A surface that mixes greasy and charged side chains poses an awkward chemical problem. Covering hydrophobic groups is favorable, but every polar group stripped of water needs a new partner. Here that surface, built from strands, helices and loops, belonged to a bacterial type 1 glutamine amidotransferase-like domain-containing protein, and the binder was a 92-residue miniprotein. All structures and binding effects below are model predictions, and experiments might show something different.

Target sequence: MKTLFLCSYFAEVQPLFETFADQHELKKKILFIPTAGNVEEYRDYIDEGRDILADLQFEVDLLDIATAAEAVVREKIAQTPYLYISGGNTFYLLQELKRKNLLPLIRKRINQGMVYIGESAGARFFRERTDAMCVLSIKFLLRFLDDCKRKYH

Starting binder: MKLTSLYVEAPGGKLSEEAKRRVREFVKELLEIYEILKDDDDDEIFIYLADRIKLKNGTILLLAVVEENNTVTATAKKGDKIVGELTLIVEN

Folding the sequences together gives this model.
């Protein structure tokens, strides 16, 4: 089972996250990666996300993947039951994830049942792949949405 | 993944063209994420995707996916009043 909670602004969807958290037996250590915010002037949303998790009784383990040693980063991702990646600069986040080759490891851990929580850049970096997948299928489904408007007058 | 939809108008109006564009973008994002995470196995994918967007006309657009019903819900509010709704069912 792959379990993800993705949003643009974590604090604004806190009630939905509380429902998600209750369903998934949360109150464990969470690995919190704020790295996307390193090059941002305004980072209040990162502190808000961290505070919400702490208020929900998570033990928040803060890890800046830009500055931490690769072996430490890999060990923490390999062992954490929950991974939170904050918003910020999507390209900078992707650069730092690629620099330590973390994308295959994160995907593997999600496949193994690690719960993934992504805010903004942390929800969007998946889409920065170069593969030309699903373009035709998405176009078909979006046209179907328009046709449904006509059918259910 | 297969998208099936029911269009539901709230009392007082339809979704605006801006709101519909944002719904299409949200659905596109969801499907792209499913394609990236999808593999050849029998793994279930459980995604909560949620967003709250202030539109140019001052309307608040609430977008959510909850795996429980495999539904995308779009709710447009002006103050506390619902002025538009759309519910889509996404099939695996």
């Amino acid at each position: 089972m792959k379990t993800l909670f993705l949003c643009s602004y974590f604090a604004e969807v806190q009630p939905l996250f509380e429902t998600f958290a209750d369903q998934h037996e949360l109150k464990k250590k969470i690995l919190f990666i704020p790295t996307a915010g390193n090059v941002e002037e305004y980072r209040d949303y990162i502190d808000e996300g961290r505070d919400i998790l702490a208020d929900l009784q998570f033990e928040v383990d803060l890890l800046d993947i830009a500055t931490a040693a690769e072996a430490v980063v890999r060990e923490k991702i390999a062992q954490t039951p929950y991974l939170y990646i904050s918003g910020g600069n999507t390209f900078y986040l992707l650069q730092e994830l690629k620099r330590k080759n973390l994308l295959p490891l994160i995907r593997k851990r999600i496949n193994q049942g690690m719960v993934y929580i992504g805010e903004s850049a942390g929800a969007r970096f998946f889409r920065e792949r170069t593969d030309a997948m699903c373009v035709l299928s998405i176009k078909f489904l979006l046209r179907f949405l328009d046709d449904c408007k006509r059918k259910y007058h | 993944m297969k998208l099936t939809s029911l269009y539901v108008e709230a009392p007082g109006g339809k979704l605006s063209e801006e709101a519909k564009r944002r719904v299409r973008e949200f659905v596109k994002e969801l499907l792209e994420i499913y394609e990236i995470l999808k593999d050849d196995d029998d793994d279930e994918i459980f995604i909560y995707l949620a967003d709250r967007i202030k539109l140019k006309n001052g309307t608040i657009l609430l977008l959510a996916v909850v795996e429980e019903n495999n539904t995308v819900t779009a709710t447009a509010k002006k103050g506390d009043k619902i002025v538009g709704e759309l519910t889509l069912i996404v099939e695996n």

In round 1, Asp39Glu+Phe46Glu+Tyr48Glu was expected to weaken binding. The mutations lengthened an acidic loop residue and replaced two aromatic rings on the binder's second strand with carboxylates. Neither the start nor the variant could be placed reliably on the target, so contacts offered no explanation. The starting design was retained.

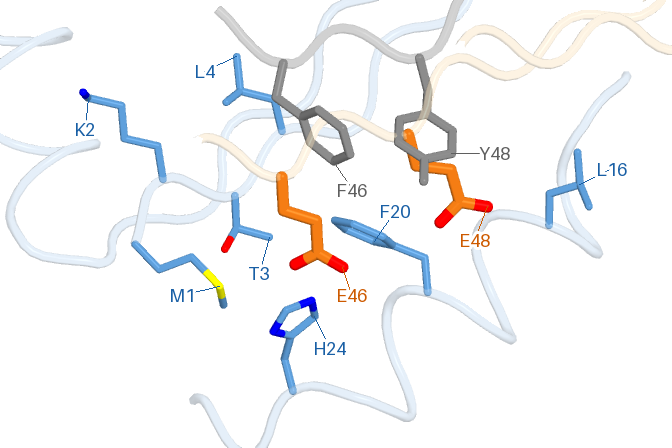
Tyr48Glu and Phe46Glu near target Leu4, Leu16, Phe20 and His24, with old side chains in gray, new ones in orange and target residues in blue. In every panel, a dashed line is a polar contact in that particular model; some don't hold up in repeat predictions, and the text doesn't count them.

In round 2, Leu3Ile strengthened predicted binding and was carried forward. The binder now had a credible pose, although Ile3, on its first strand, made no lasting contact with the target. Side chains branched at the beta carbon suit strands, so the benefit may have come through the binder's own fold.

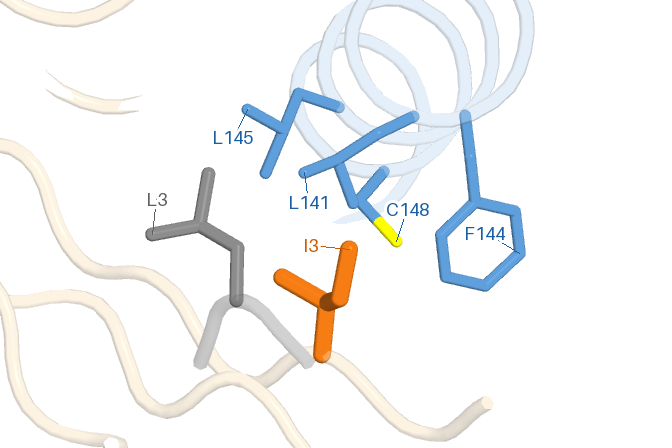
Leu3Ile with target Leu141, Phe144, Leu145 and Cys148, the old binder laid onto the new pose.

The predicted effect of Leu62Asp in round 3 was detrimental. Leu62, on the binder's third strand, had only grazed target Leu16, yet with aspartate there the pose became uncertain. A short, charged side chain is probably a poor neighbor for that leucine, and aspartate also tends to destabilize strands. Leu62 stayed.

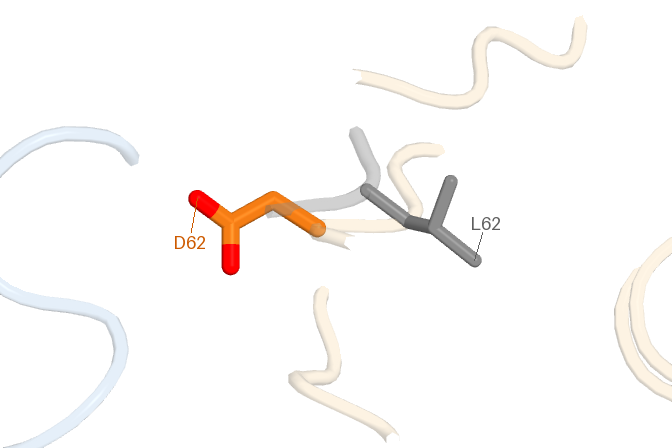
Leu62Asp, with no target residue near enough to be drawn.

Round 4, Arg24Asp+Glu32Phe+Ile45Glu, was a large predicted regression from the best design so far and was discarded. On the binder's first helix, Arg24 had lacked a steady partner, but Glu32 had formed salt bridges with target Arg127 and Arg129. Binder Ile45, on the second strand, had packed against target Lys2. The variant had no dependable pose. Losing either the charge pairing or the packing could have contributed.

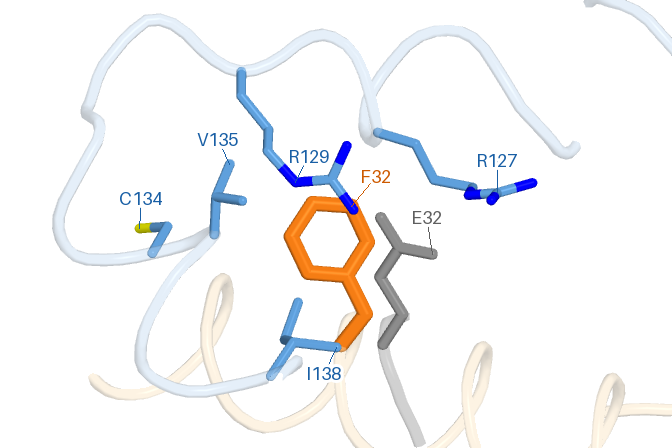
Glu32Phe with target Arg127, Arg129 and Cys134, the variant laid onto the earlier design's pose.

In round 5, Tyr7Val+Leu37Phe was set against the best design so far, and its predicted binding was about the same. Binder position 7 made no steady contact with either side chain. On the first helix, Phe37 kept the leucine's packing against target Leu4, reached target Ile110 and Phe126, and made a backbone hydrogen bond to target Lys2. Binder Asp41 gained a salt bridge to that lysine, while binder Glu44 lost its packing against target Met1. The new contacts brought no clear net benefit, and neither mutation was kept.

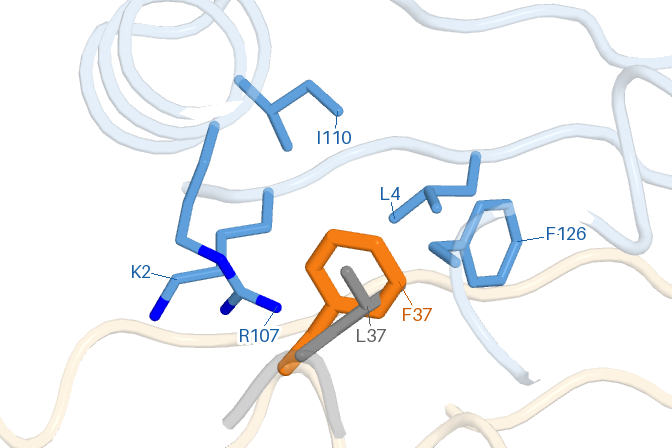
Leu37Phe with target Lys2, Leu4, Arg107, Ile110 and Phe126.

With Phe46Tyr+Ile47Val in round 6, predicted recognition of the target was poorer. Binder Phe46 had packed against target Met1 and hydrogen-bonded, backbone to backbone, with target Lys2 and Leu4, as paired strands in a sheet do. Binder Ile47 had brushed target Leu4 and Leu6. Adding a hydroxyl and removing a methyl group look conservative, but no reliable pose remained, suggesting that this stretch was sensitive to side-chain fit. The pair was dropped.

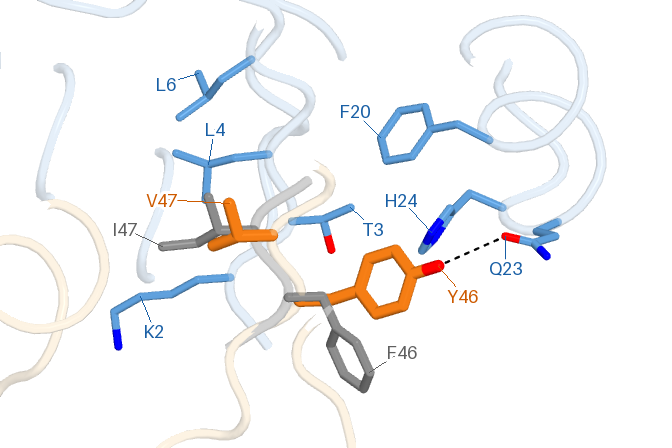
Phe46Tyr and Ile47Val with target Lys2, Leu4, Leu6, Phe20 and His24.

In round 7, Met1Ser+Lys28Arg+Ile36Met was expected to weaken binding and was not adopted. Binder Ser1 picked up a contact with target Phe140, while position 28 remained without a steady partner. On the first helix, Met36 packed against target Phe126 as well as Arg127, which the isoleucine had already reached. However, the pose shifted and binder Ile33 lost its packing against target Arg127. The longer side chain may have displaced the helix, though its effect was not isolated.

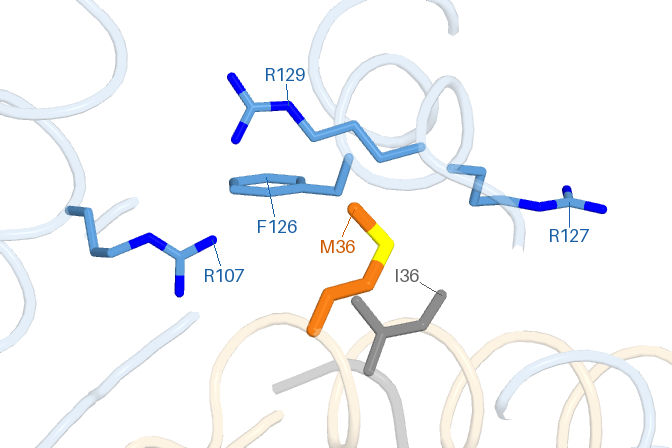
Ile36Met with target Arg107, Phe126, Arg127 and Arg129.

Round 8, Tyr7Leu+Ile33Ala+Phe46His, weakened predicted binding and was also set aside. Binder Tyr7 had no steady contact to lose, but Ile33 had rested against target Leu6 and Arg127, and Phe46 had been part of the strand pairing. The variant could not be placed with confidence. Alanine removes bulk and histidine is more polar than phenylalanine, so lost hydrophobic packing was a plausible cause.

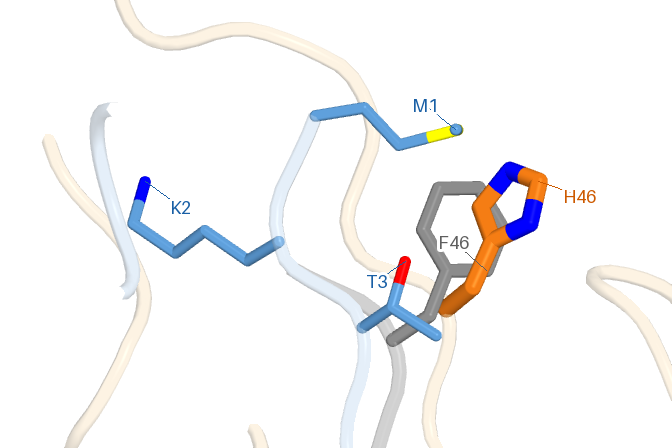
Phe46His with target Met1, Lys2 and Thr3.

The predicted effect of Leu37Val+Tyr48Glu in round 9 was favorable, and both mutations were carried forward. Binder Val37 still packed against target Leu4, and added packing and a backbone hydrogen bond with target Lys2. Binder Glu48 gave up the tyrosine's contact with target Phe20 but kept the packing against target Phe5 and the backbone bonds to target Leu4 and Leu6. Position 48 therefore did not seem to need a ring, although the gain could not be assigned to either mutation. Tyr48Glu had also appeared in round 1, a reminder that a variant's result need not apply to each of its mutations.

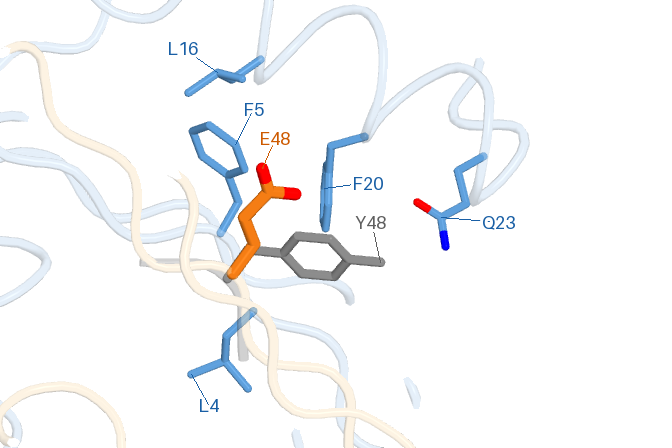
Tyr48Glu with target Leu4, Phe5, Leu16, Phe20 and Gln23.

Round 10, Ile36Ala+Ala64Ser, was a predicted improvement and became the best design so far. Binder Ile36 had packed against target Phe126 and Arg127 and made a backbone hydrogen bond to target Arg107. Ala36 only skimmed target Arg107, Phe126, Arg129 and Thr130. On the binder's third strand, Ser64 packed against target Leu16 as the alanine had, and Leu62 gained target Val13. Less bulk on the helix may have let the strands settle better, which would fit round 7, but Ser64 could also have contributed.

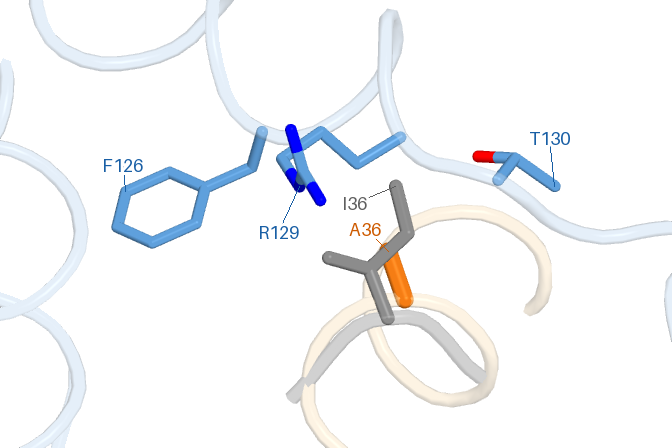
Ile36Ala with target Phe126, Arg129 and Thr130, the old binder laid onto the new pose.

When Leu62Asp+Val83Phe was compared with that design in round 11, its predicted binding was far inferior, and it was rejected. Binder Leu62 had covered target Val13 and Leu16, whereas Asp62 scarcely reached Leu16. Binder Arg52 also lost its salt bridge to target Glu12. Position 83, on the fifth strand, had no steady contact before or after. Together with round 3, this pointed to the aspartate, perhaps because it brought negative charge to a greasy patch beside an acidic residue.

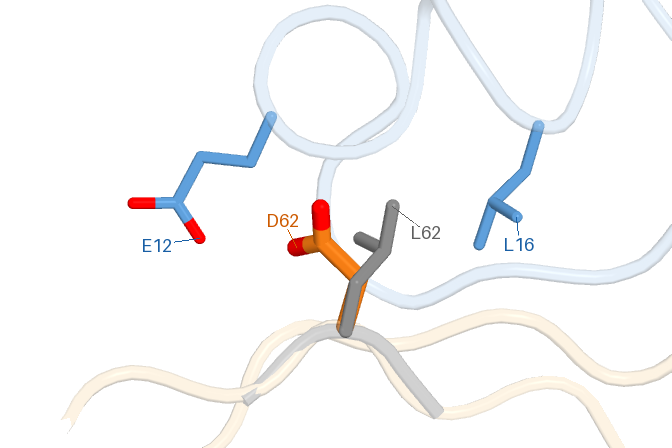
Leu62Asp with target Glu12 and Leu16, the old binder laid onto the new pose.

With Ile3Leu+Asp39Ala+Leu62Glu in round 12, predicted recognition was far poorer, and nothing was kept. Binder Ala39 could not replace the aspartate's salt bridge to target Lys2, and binder Glu62 held target Leu16 but lost Val13. Several contacts appeared: binder Leu3 with target Leu141, binder Val37 with target Phe126, a salt bridge from binder Glu29 to target Arg124, and a hydrogen bond from binder Asp51 to target Ser8. These apparently did not make up for the losses and for reversing round 2.

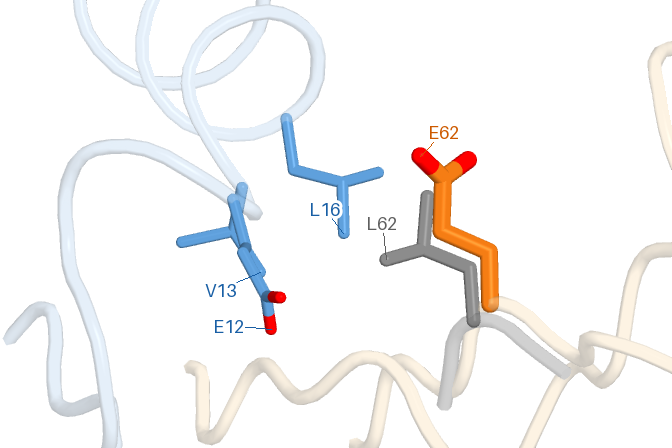
Leu62Glu with target Glu12, Val13 and Leu16.

In round 13, Glu48Lys+Leu62Ala was expected to weaken binding greatly and was discarded. It reversed a charge within the binder's pairing strand and cut back the side chain covering target Val13 and Leu16. No trustworthy pose remained. The alanine result suggested that position 62 needed hydrophobic bulk as well as neutrality, though Lys48 may have shared responsibility.

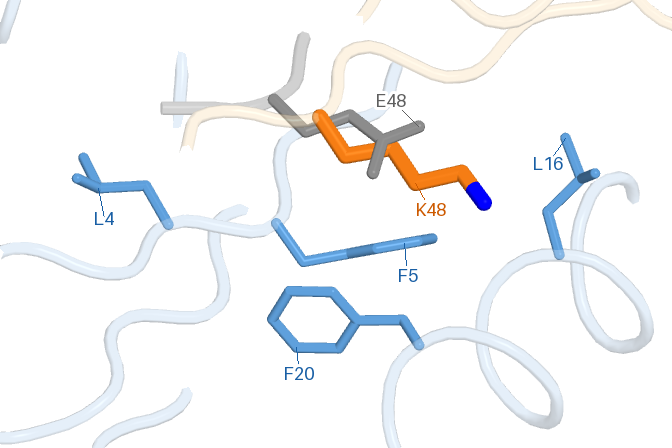
Glu48Lys with target Leu4, Phe5, Leu16 and Phe20.

Round 14, Phe46Glu+Lys77Phe, weakened predicted binding and was not retained. Binder Phe46 had by then been packing against target Phe20, Gln23 and His24. Glu46 kept the backbone pairing but traded that packing for a hydrogen bond to His24, probably a poor exchange. On the binder's fourth strand, Phe77 reached target Leu16, where the lysine had made no steady contact. The pose shifted, and binder Leu62 lost target Val13.

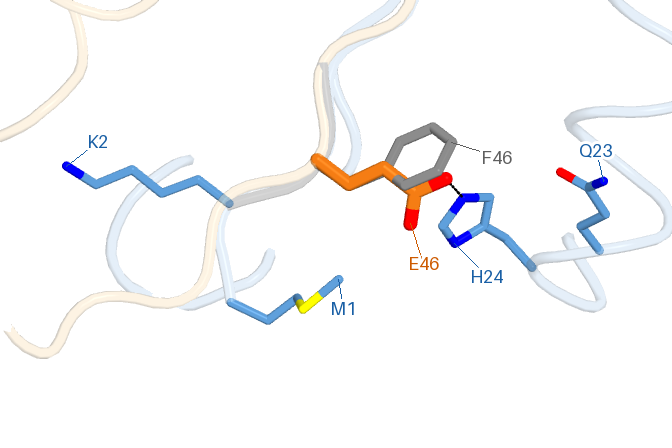
Phe46Glu with target Met1, Lys2, Gln23 and His24, the old binder laid onto the new pose.

The predicted effect of Glu44Pro+Lys54Arg+Lys77Phe in round 15 was favorable, and all three were kept. Binder Pro44 preserved the packing against target Met1 and the backbone bond to target Lys2, and may have stiffened the loop leading into the second strand. Binder position 54 still had no steady partner. Binder Phe77 again packed against target Leu16, the pose again shifted, and binder Leu62 again lost target Val13. Since those changes accompanied both outcomes, Phe46Glu became the likelier cause of the loss in round 14.

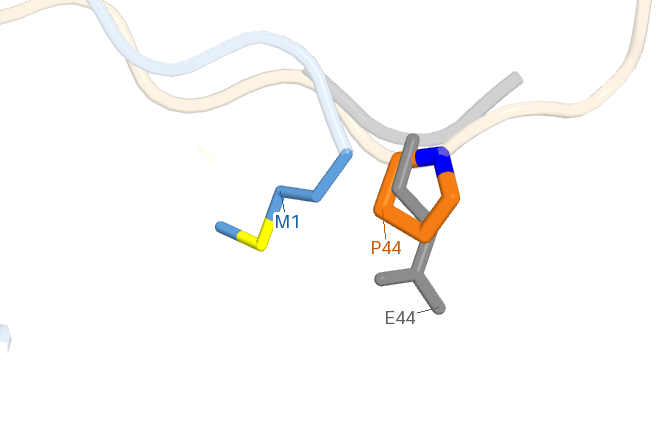
Glu44Pro with target Met1, the old binder laid onto the new pose.

This was the best design overall, with a confidently modelled interface and far better predicted binding than the start. It carried Leu3Ile+Ile36Ala+Leu37Val+Glu44Pro+Tyr48Glu+Lys54Arg+Ala64Ser+Lys77Phe.

Final binder: MKITSLYVEAPGGKLSEEAKRRVREFVKELLEIYEAVKDDDDDPIFIELADRIRLKNGTILLLSVVEENNTVTATAFKGDKIVGELTLIVEN

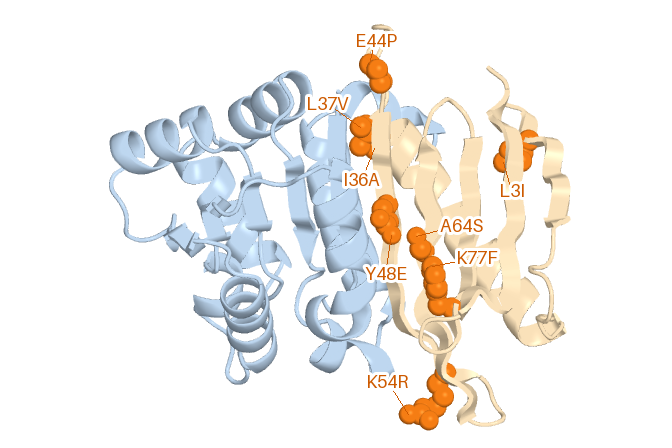
The final complex, with the target pale blue, the binder pale orange, and side chains that differ from the start as orange spheres.

For this target, the predictions favor a binder that extends its sheet, with the backbone of binder residues 44, 46, 48 and 50 pairing along target Lys2, Leu4 and Leu6. Hydrophobic side chains surround that pairing. Binder Phe46 meets target Met1, Phe20 and His24, and binder Ala50 fits against target Phe5, Val13 and Leu16. Binder Ile33, Val37, Ile47 and Leu49 cover target Leu4 and Leu6, while binder Leu62 and Phe77, joined by the small Ser64, gather around target Leu16. Complementary charges sit at the ends, binder Asp39 with target Lys2 and binder Arg52 with target Glu12, although binder Asp51 remains close to the like charge of Glu12.

The predictions also favor a small residue at binder position 36 and isoleucine at 3, and they accept glutamate at 48. They argue most clearly against acidic or small residues at 62, and, from combined mutations only, against more polar replacements for Phe46. Extra peripheral contacts alone are no reason to expect tighter binding.